User: The target is the DUF3764 domain-containing protein from Gammaproteobacteria bacterium.

Target sequence: MTKVIVRVEVEDVEHWKRGFVTHAELFLKQAVTLVYWGVGEENKLAACFETTDIDAFMEVMASPDTAEAMADDGIIEESVEVYVADTIFDPNS

Starting binder sequence: SFEEERERQETAEELERIAEKAAEKGDLLKLKKMIAALVEFREPEKAEKIYGLKMTPEEAVPLVRVYLSVFTKEELKELLEKFKEIAQ

In silico complex, binder last:
Amino acid sequence: MTKVIVRVEVEDVEHWKRGFVTHAELFLKQAVTLVYWGVGEENKLAACFETTDIDAFMEVMASPDTAEAMADDGIIEESVEVYVADTIFDPNS
Amino acid sequence: SFEEERERQETAEELERIAEKAAEKGDLLKLKKMIAALVEFREPEKAEKIYGLKMTPEEAVPLVRVYLSVFTKEELKELLEKFKEIAQ
């Protein structure tokens, strides 16, 4: 199981939330099992996705369908940053 | 507030448990109804698309859990009543 951190800027957080629940096919293909997310200042979002198939996750992230979904959700294209976490430390374990 | 987020999480967990019970029974139709209800809450026009998607009950539960993350405590309480109705 791999964690992937995605940082984006969005035009409108509520619009992004509305679109979030419209991407079931992509999330199923990405094998996403959990997400944590938060909103900071200036409509900056950070999400941590958990996936059981990192290769599928990254392939779908690069696909035209994902680019279209991000545009529909109001994500500013040049703001997208993706970080794959190879090592996880749990300070409470 | 910290207390309000804890209450939101407890409500989300209750919704997830209802979905888990349907998945234990292999009831994919009920699971798709639950996912469609989450979609309908935000984008009613797109809820019907859920029924055409291929998924297993085991894949449907994580999708419910992921979708629950964008709802407020108040929204989750409303959705809980819908989940209970679907599950009977």
């Amino acid at each position: 199981m791999t964690k992937v951190i995605v940082r984006v800027e969005v035009e409108d957080v509520e619009h992004w939330k509305r679109g979030f629940v419209t991407h079931a096919e992509l999330f199923l293909k990405q094998a996403v099992t959990l997400v944590y997310w938060g909103v900071g200042e200036e409509n900056k979002l950070a999400a941590c996705f958990e996936t059981t198939d990192i290769d599928a996750f990254m392939e779908v992230m690069a696909s035209p369908d994902t680019a279209e979904a991000m545009a529909d959700d109001g994500i500013i294209e040049e703001s997208v940053e993706v970080y794959v976490a190879d090592t996880i430390f749990d300070p409470n374990s | 507030s910290f207390e309000e987020e804890r209450e939101r999480q407890e409500t989300a967990e209750e919704l997830e448990r209802i979905a888990e019970k349907a998945a234990e029974k292999g009831d994919l139709l009920k699971l798709k109804k639950m996912i469609a209800a989450l979609v309908e809450f935000r984008e009613p026009e797109k809820a019907e698309k859920i029924y055409g998607l291929k998924m297993t009950p085991e894949e449907a539960v994580p999708l419910v859990r992921v979708y629950l993350s964008v709802f407020t405590k108040e929204e989750l309480k409303e959705l809980l009543e819908k989940f209970k109705e679907i599950a009977q």

Reply: Every outcome here is computed from the interface of a predicted structure, and nothing is measured.

User: Round 1 makes the mutation R42K in the binder's helix 2. What happens?

Reply: Predicted binding is improved, and this design becomes the parent. Lysine lies against target R18 and V21 as arginine does, while binder V70 gains contact with target W16. The positive charge is kept, so the smaller end group may simply fit better beside the target's arginine.

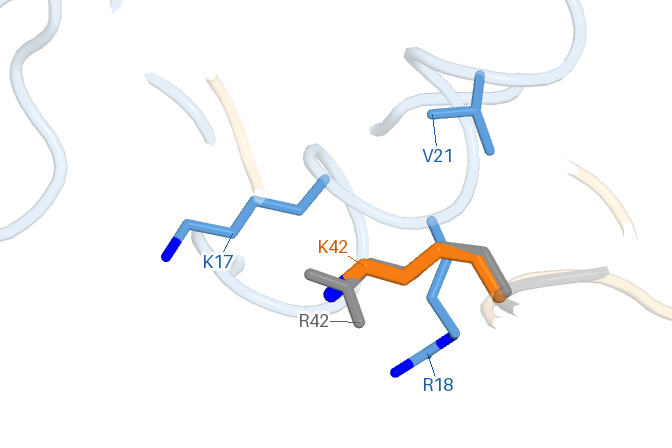
R42K is shown with the old side chain in gray, the new one in orange, and target K17, R18 and V21 in blue. Here and below, any dashes link polar atoms that lie close in one sampled model; the text counts only contacts that most of the models share.

User: Round 2 pairs V39D in helix 2 with V70Y in helix 4. How does that fare?

Reply: The pair is computed to be strongly unfavorable, so the parent stays. Binder position 39 goes from grazing target V21 to grazing T22. Y70 keeps target K17, F20 and W37 but trades W16 for V21. Binder K42 also loses target R18 and V21, and binder L63 loses target F27. The ring's bulk or the new charge could be shifting the interface.

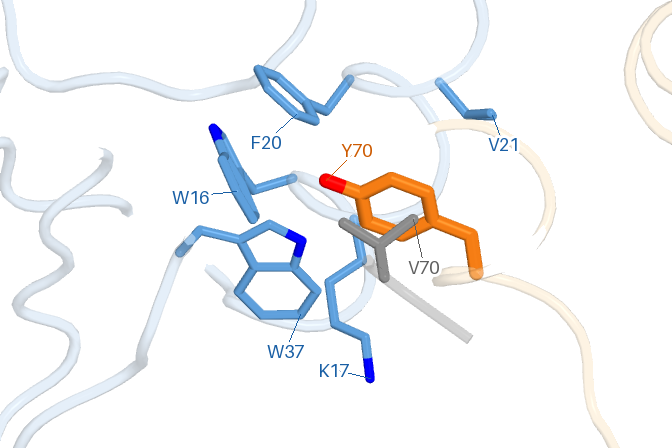
V70Y is shown with target W16, K17, F20, V21 and W37.

User: What if round 3 combines V70Y with K46Y in helix 3?

Reply: Predicted binding is greatly reduced, and both are dropped. Binder Y46 stays against target T22 and adds a hydrogen bond to its backbone. Binder Y70 hydrogen-bonds to target W37 but loses W16 and K17. Two large setbacks sharing V70Y suggest that tyrosine is too big here, though neither isolates it.

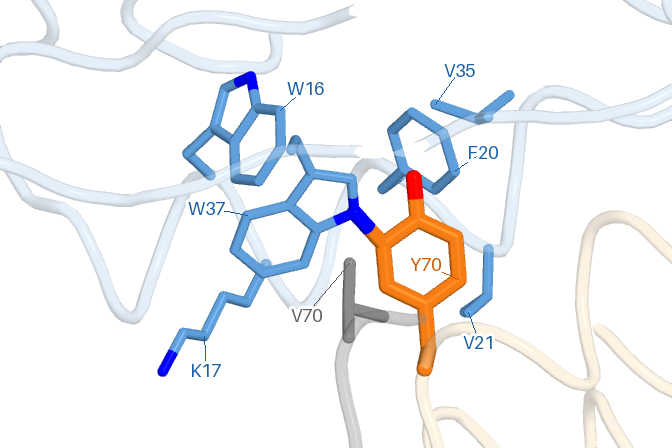
V70Y appears among target W16, K17, F20, V21, V35 and W37.

User: Round 4 puts M55W in a binder loop. What is the result?

Reply: It is computed to be unfavorable, so methionine stays. Either side chain touches target L28, but with tryptophan, binder L63 loses L28 and binder E43 fits less closely against target R18. A rigid ring may share this spot less easily than flexible methionine.

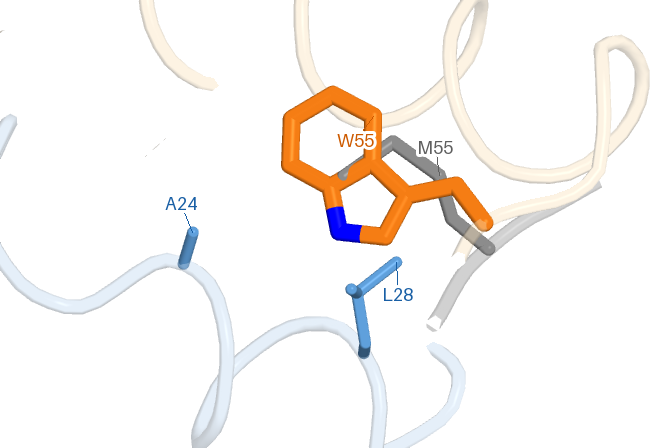
M55W is drawn beside target A24 and L28.

User: And round 5, with L63W and R65T in helix 4?

Reply: Predicted binding is sharply reduced, and the parent stands. Binder L63 meets target A24, F27 and L28, whereas tryptophan misses F27. The short T65 gives up arginine's hydrogen bond to the target T33 backbone and only brushes L34. The salt bridge from binder E43 to target R18 also disappears. Either mutation could be responsible.

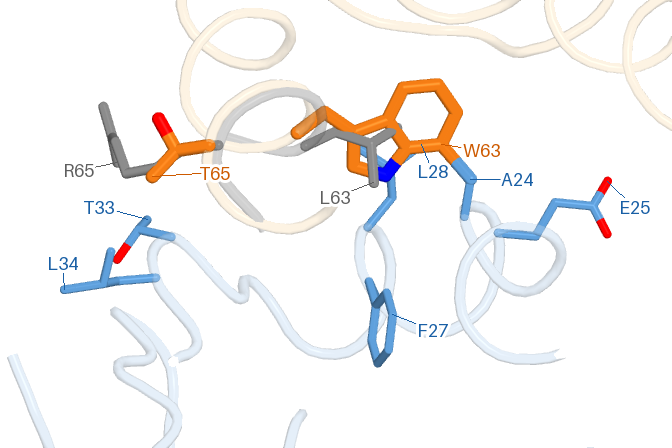
L63W and R65T are shown with target A24, E25, F27, L28, T33 and L34.

User: Round 6 tries E59W and P62V in the same helix. What follows?

Reply: Together they are computed to be unfavorable, and neither is kept. Binder V62 touches target T33 as proline does. Binder E59 hardly reaches target L28, but tryptophan settles against both F27 and L28. Binder L63 loses those two partners, and binder M55 loses L28, so the ring may be displacing existing contacts.

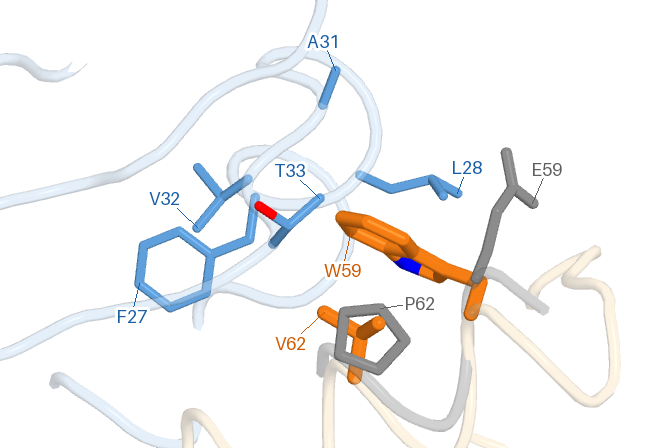
E59W and P62V appear with target F27, L28, A31, V32 and T33.

User: Round 7 brings L15M in helix 1 and Y67F in helix 4. How do they do?

Reply: Predicted binding is improved, and both join the parent. Binder position 15 has no steady target contact either way. F67 loses tyrosine's hydrogen bonds to the backbone of target V21 and A24, yet still nestles against V21, A24 and F27. This nonpolar patch may prefer a ring without a hydroxyl, which is costly to pull out of water, although L15M could also contribute.

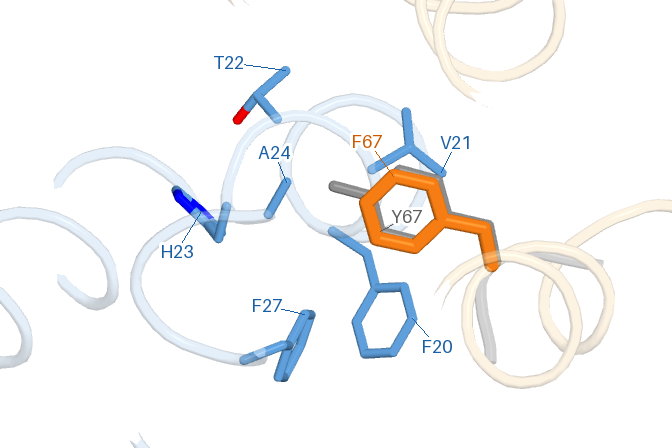
Y67F is shown with target F20, V21, T22, H23, A24 and F27.

User: What does P62H, in helix 4, do in round 8?

Reply: Predicted binding is essentially unchanged, so proline stays. Histidine keeps the contact with target T33. Binder E59 gains target L28, while binder R65 loses its hydrogen bond to the T33 backbone, and these shifts may offset each other.

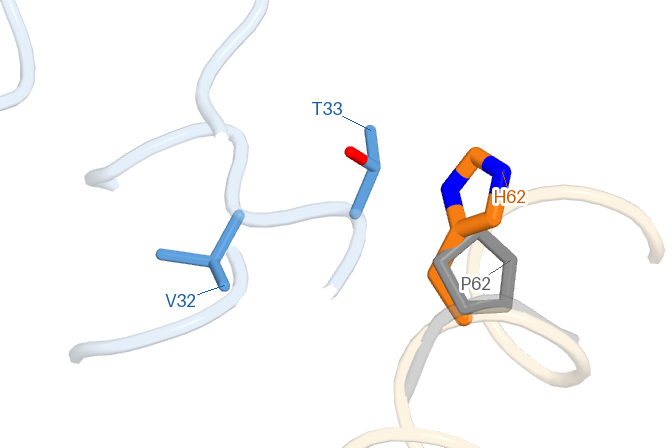
P62H is drawn next to target V32 and T33.

User: Round 9 combines L53K in a loop with L63M in helix 4. What is the outcome?

Reply: The combination is computed to be unfavorable and is set aside. Binder L53 rests against target A24 and E25, and lysine keeps A24 while forming a salt bridge with E25. Binder M63 retains all of leucine's partners. The contacts do not explain the decline, though exposed salt bridges often add little.

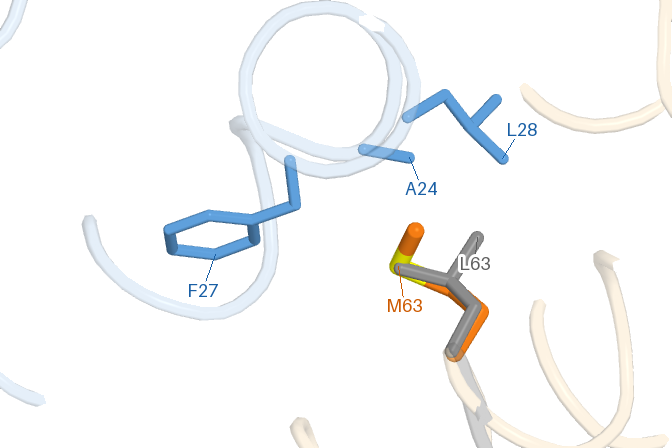
L63M appears with target A24, F27 and L28.

User: How about G52E in helix 3 with the neighboring L53I, in round 10?

Reply: They are computed to be roughly neutral, and the parent is retained. Binder position 52 makes no lasting target contact before or after. I53 keeps target E25 but loses A24, while binder S69 gains a hydrogen bond to target W37. This edge seems to tolerate some reshaping.

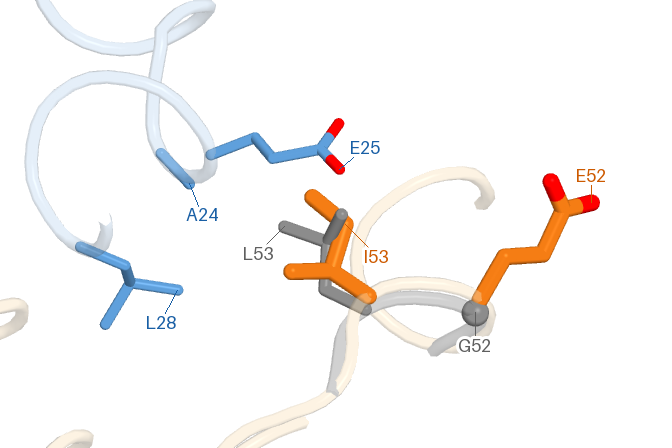
L53I and G52E are shown with target A24, E25 and L28.

User: Round 11 makes K46Q in helix 3 and V66Y in helix 4. What happens?

Reply: Predicted binding is greatly reduced, so neither carries forward. Binder Q46 touches target T22 as lysine does. Binder V66 sits against target F20, F27, L34 and V35, and tyrosine exchanges L34 for V32. Despite added contacts elsewhere, the large polar ring may fit this hydrophobic site poorly, but its effect is not separated from that of K46Q.

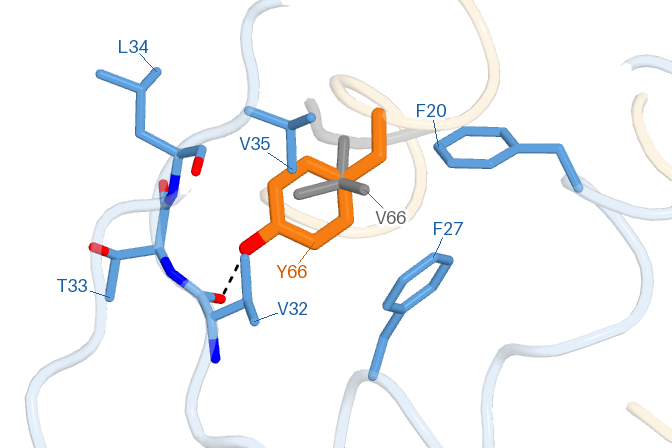
V66Y is drawn among target F20, F27, V32, T33, L34 and V35.

User: In round 12, what comes of I50L in helix 3 plus F67W in helix 4?

Reply: This pair is computed to be highly unfavorable and is discarded. Binder position 50 only skims target A24 in either form. W67 adds target F20 to phenylalanine's partners, while binder L63 loses target L28. The larger ring may crowd the site, though the contacts hardly account for so large a drop.

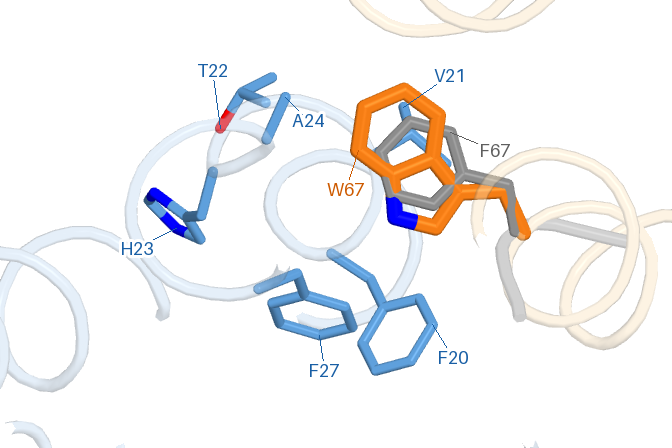
F67W appears with target F20, V21, T22, H23, A24 and F27.

User: Round 13 tests S69Y in helix 4. How does it compare?

Reply: Predicted binding is reduced, and serine stays. In the parent, S69 has only glancing contact with target F20, V35 and W37. Tyrosine lies along target V35, Y36 and W37, with a backbone hydrogen bond to W37. Those gains do not explain the result, but accommodating the ring may carry a cost.

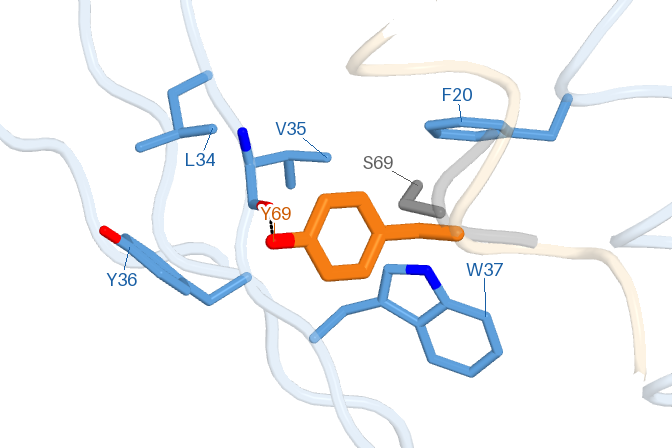
S69Y is shown with target F20, L34, V35, Y36 and W37.

User: And L38K, in helix 2, for round 14?

Reply: It is computed to be strongly unfavorable, so leucine remains. Binder L38 just grazes target V21, and lysine makes fuller contact. Binder V39 and E59 also gain contacts, but binder L63 loses target A24 and binder V70 loses target W16. A charge beside nonpolar V21 may unsettle the way helix 4 sits.

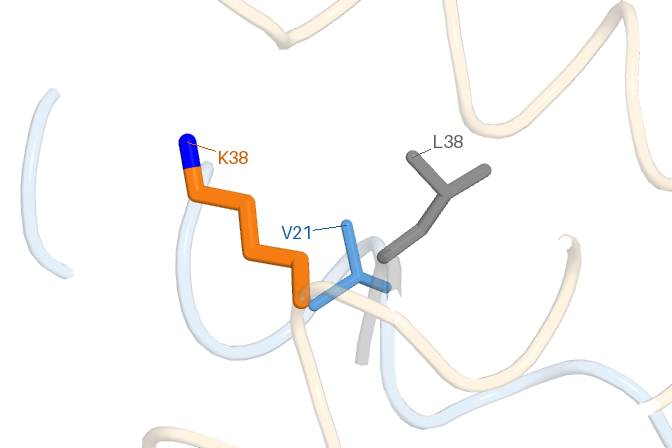
L38K is drawn beside target V21.

User: Round 15 pairs E16I in helix 1 with T72G in a loop. What is the result?

Reply: The pair is computed to be favorable and enters the parent. Neither binder position steadily touches the target, before or after. Binder V66 gains target V32 and T33, while binder R65 loses its hydrogen bond to the T33 backbone. The benefit is presumably indirect, perhaps through helix positioning, and cannot be assigned to either mutation.

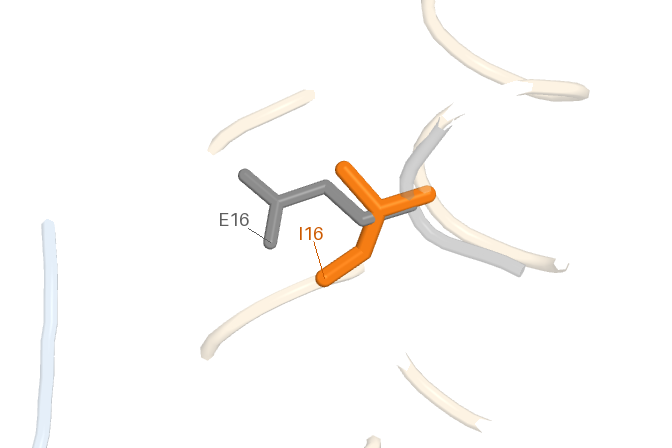
E16I is shown with no target residue near enough to draw.

User: What does S69V, in helix 4, do in round 16?

Reply: It leaves predicted binding about unchanged and is not adopted. Valine keeps the backbone hydrogen bond to target W37 that serine makes in this parent, and adds packing against F20, V35 and W37. However, binder V66 loses target V32 and T33, and binder V70 loses target W37, so the trade may come out even.

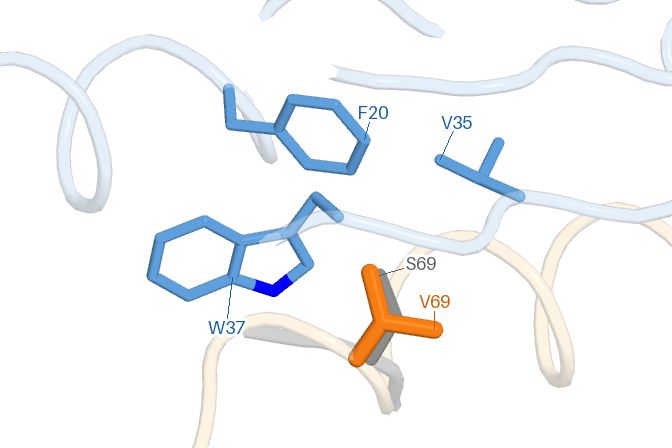
S69V appears with target F20, V35 and W37.

User: Round 17 combines E43W in a loop with E59W in helix 4. How does that go?

Reply: Predicted binding is greatly reduced, and the parent stands. In the parent, binder E43 touches target T22 and forms a salt bridge with R18, while binder E59 brushes target L28. The variant cannot be placed reliably on the target, so its contacts are unknown. Tryptophan cannot form that salt bridge, which may be part of the cause.

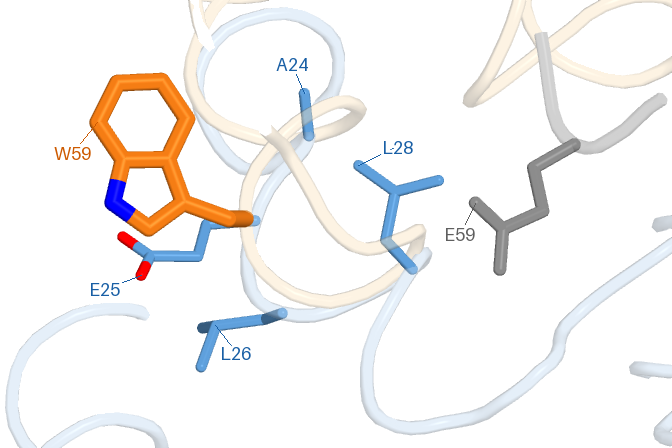
E59W is shown near target A24, E25, L26 and L28, with the variant laid onto the parent's pose.

User: Round 18 makes F67M and V70W, both in helix 4. What follows?

Reply: They are computed to be very unfavorable, and both are dropped. Binder M67 holds target V21 but loses A24 and F27, and binder W70 loses target K17. Binder K42 and E43 also lose packing against target R18. Methionine may underfill one site while tryptophan overfills the other.

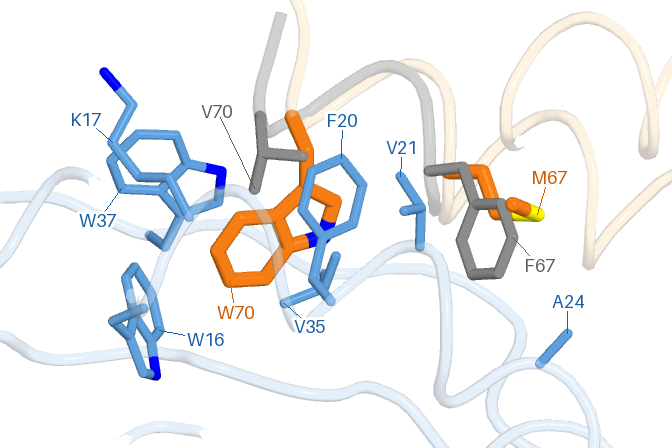
V70W and F67M are drawn with target W16, K17, F20, V21, A24, V35 and W37.

User: What about round 19, with L38M in helix 2 and L63W in helix 4?

Reply: Predicted binding is sharply reduced, so neither is kept. Binder M38, like leucine, scarcely meets target V21. W63 again misses target F27, and binder K42, L53 and M55 lose target K17, A24 and L28, respectively. The resemblance to round 5 points toward L63W, although it is never tested alone.

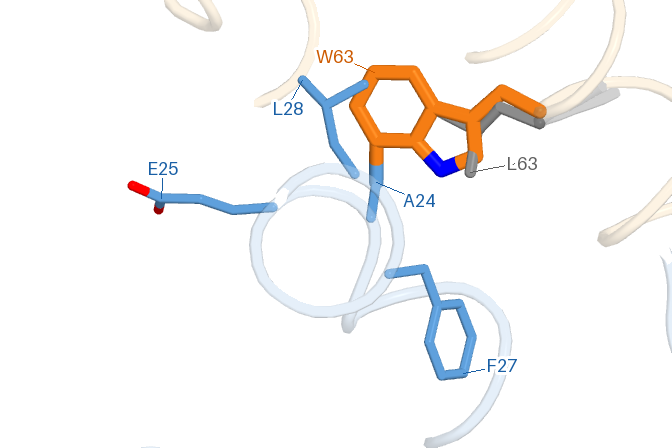
L63W appears with target A24, E25, F27 and L28.

User: Which design comes out best overall?

Reply: It is the parent from round 15, carrying L15M, E16I, R42K, Y67F and T72G. Its predicted binding is greatly improved over the start, and its interface is modelled with confidence.

Final binder sequence: SFEEERERQETAEEMIRIAEKAAEKGDLLKLKKMIAALVEFKEPEKAEKIYGLKMTPEEAVPLVRVFLSVFGKEELKELLEKFKEIAQ

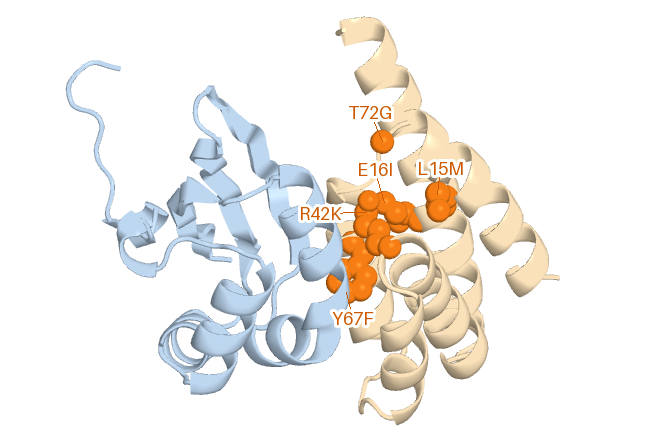
The final complex is shown with the target in pale blue, the binder in pale orange, and side chains that differ from the start as orange spheres.

User: So what does this target want from a binder?

Reply: The predictions favor a closely fitted hydrophobic face on binder helix 4. That means leucine at 63 against target A24, F27 and L28, a compact valine at 66 against F20, F27 and V32 through L34, phenylalanine at 67 against V21, A24 and F27, and another valine at 70 against W16, K17, F20 and W37.

Around that core, they favor binder K42 over arginine beside target R18 and V21, the only gain traced to a single mutation. The best design also retains the acidic binder E43 for its salt bridge with target R18, the nonpolar binder L53 and M55 against target A24 and L28, and a small residue at binder 69 whose backbone bonds to target W37. Histidine at binder 62 and valine at 69 are tolerated without predicted benefit.

The predictions argue against lysine at binder 38, tryptophan at 55 and tyrosine at 69, each tested alone. Variants with tryptophan at 59, 63, 67 or 70, or tyrosine at 66 or 70, also fare worse, though always alongside another mutation. Extra bulk often wins a contact at a neighbor's expense, so the predictions favor side chains that fill their own site and leave the surrounding packing intact.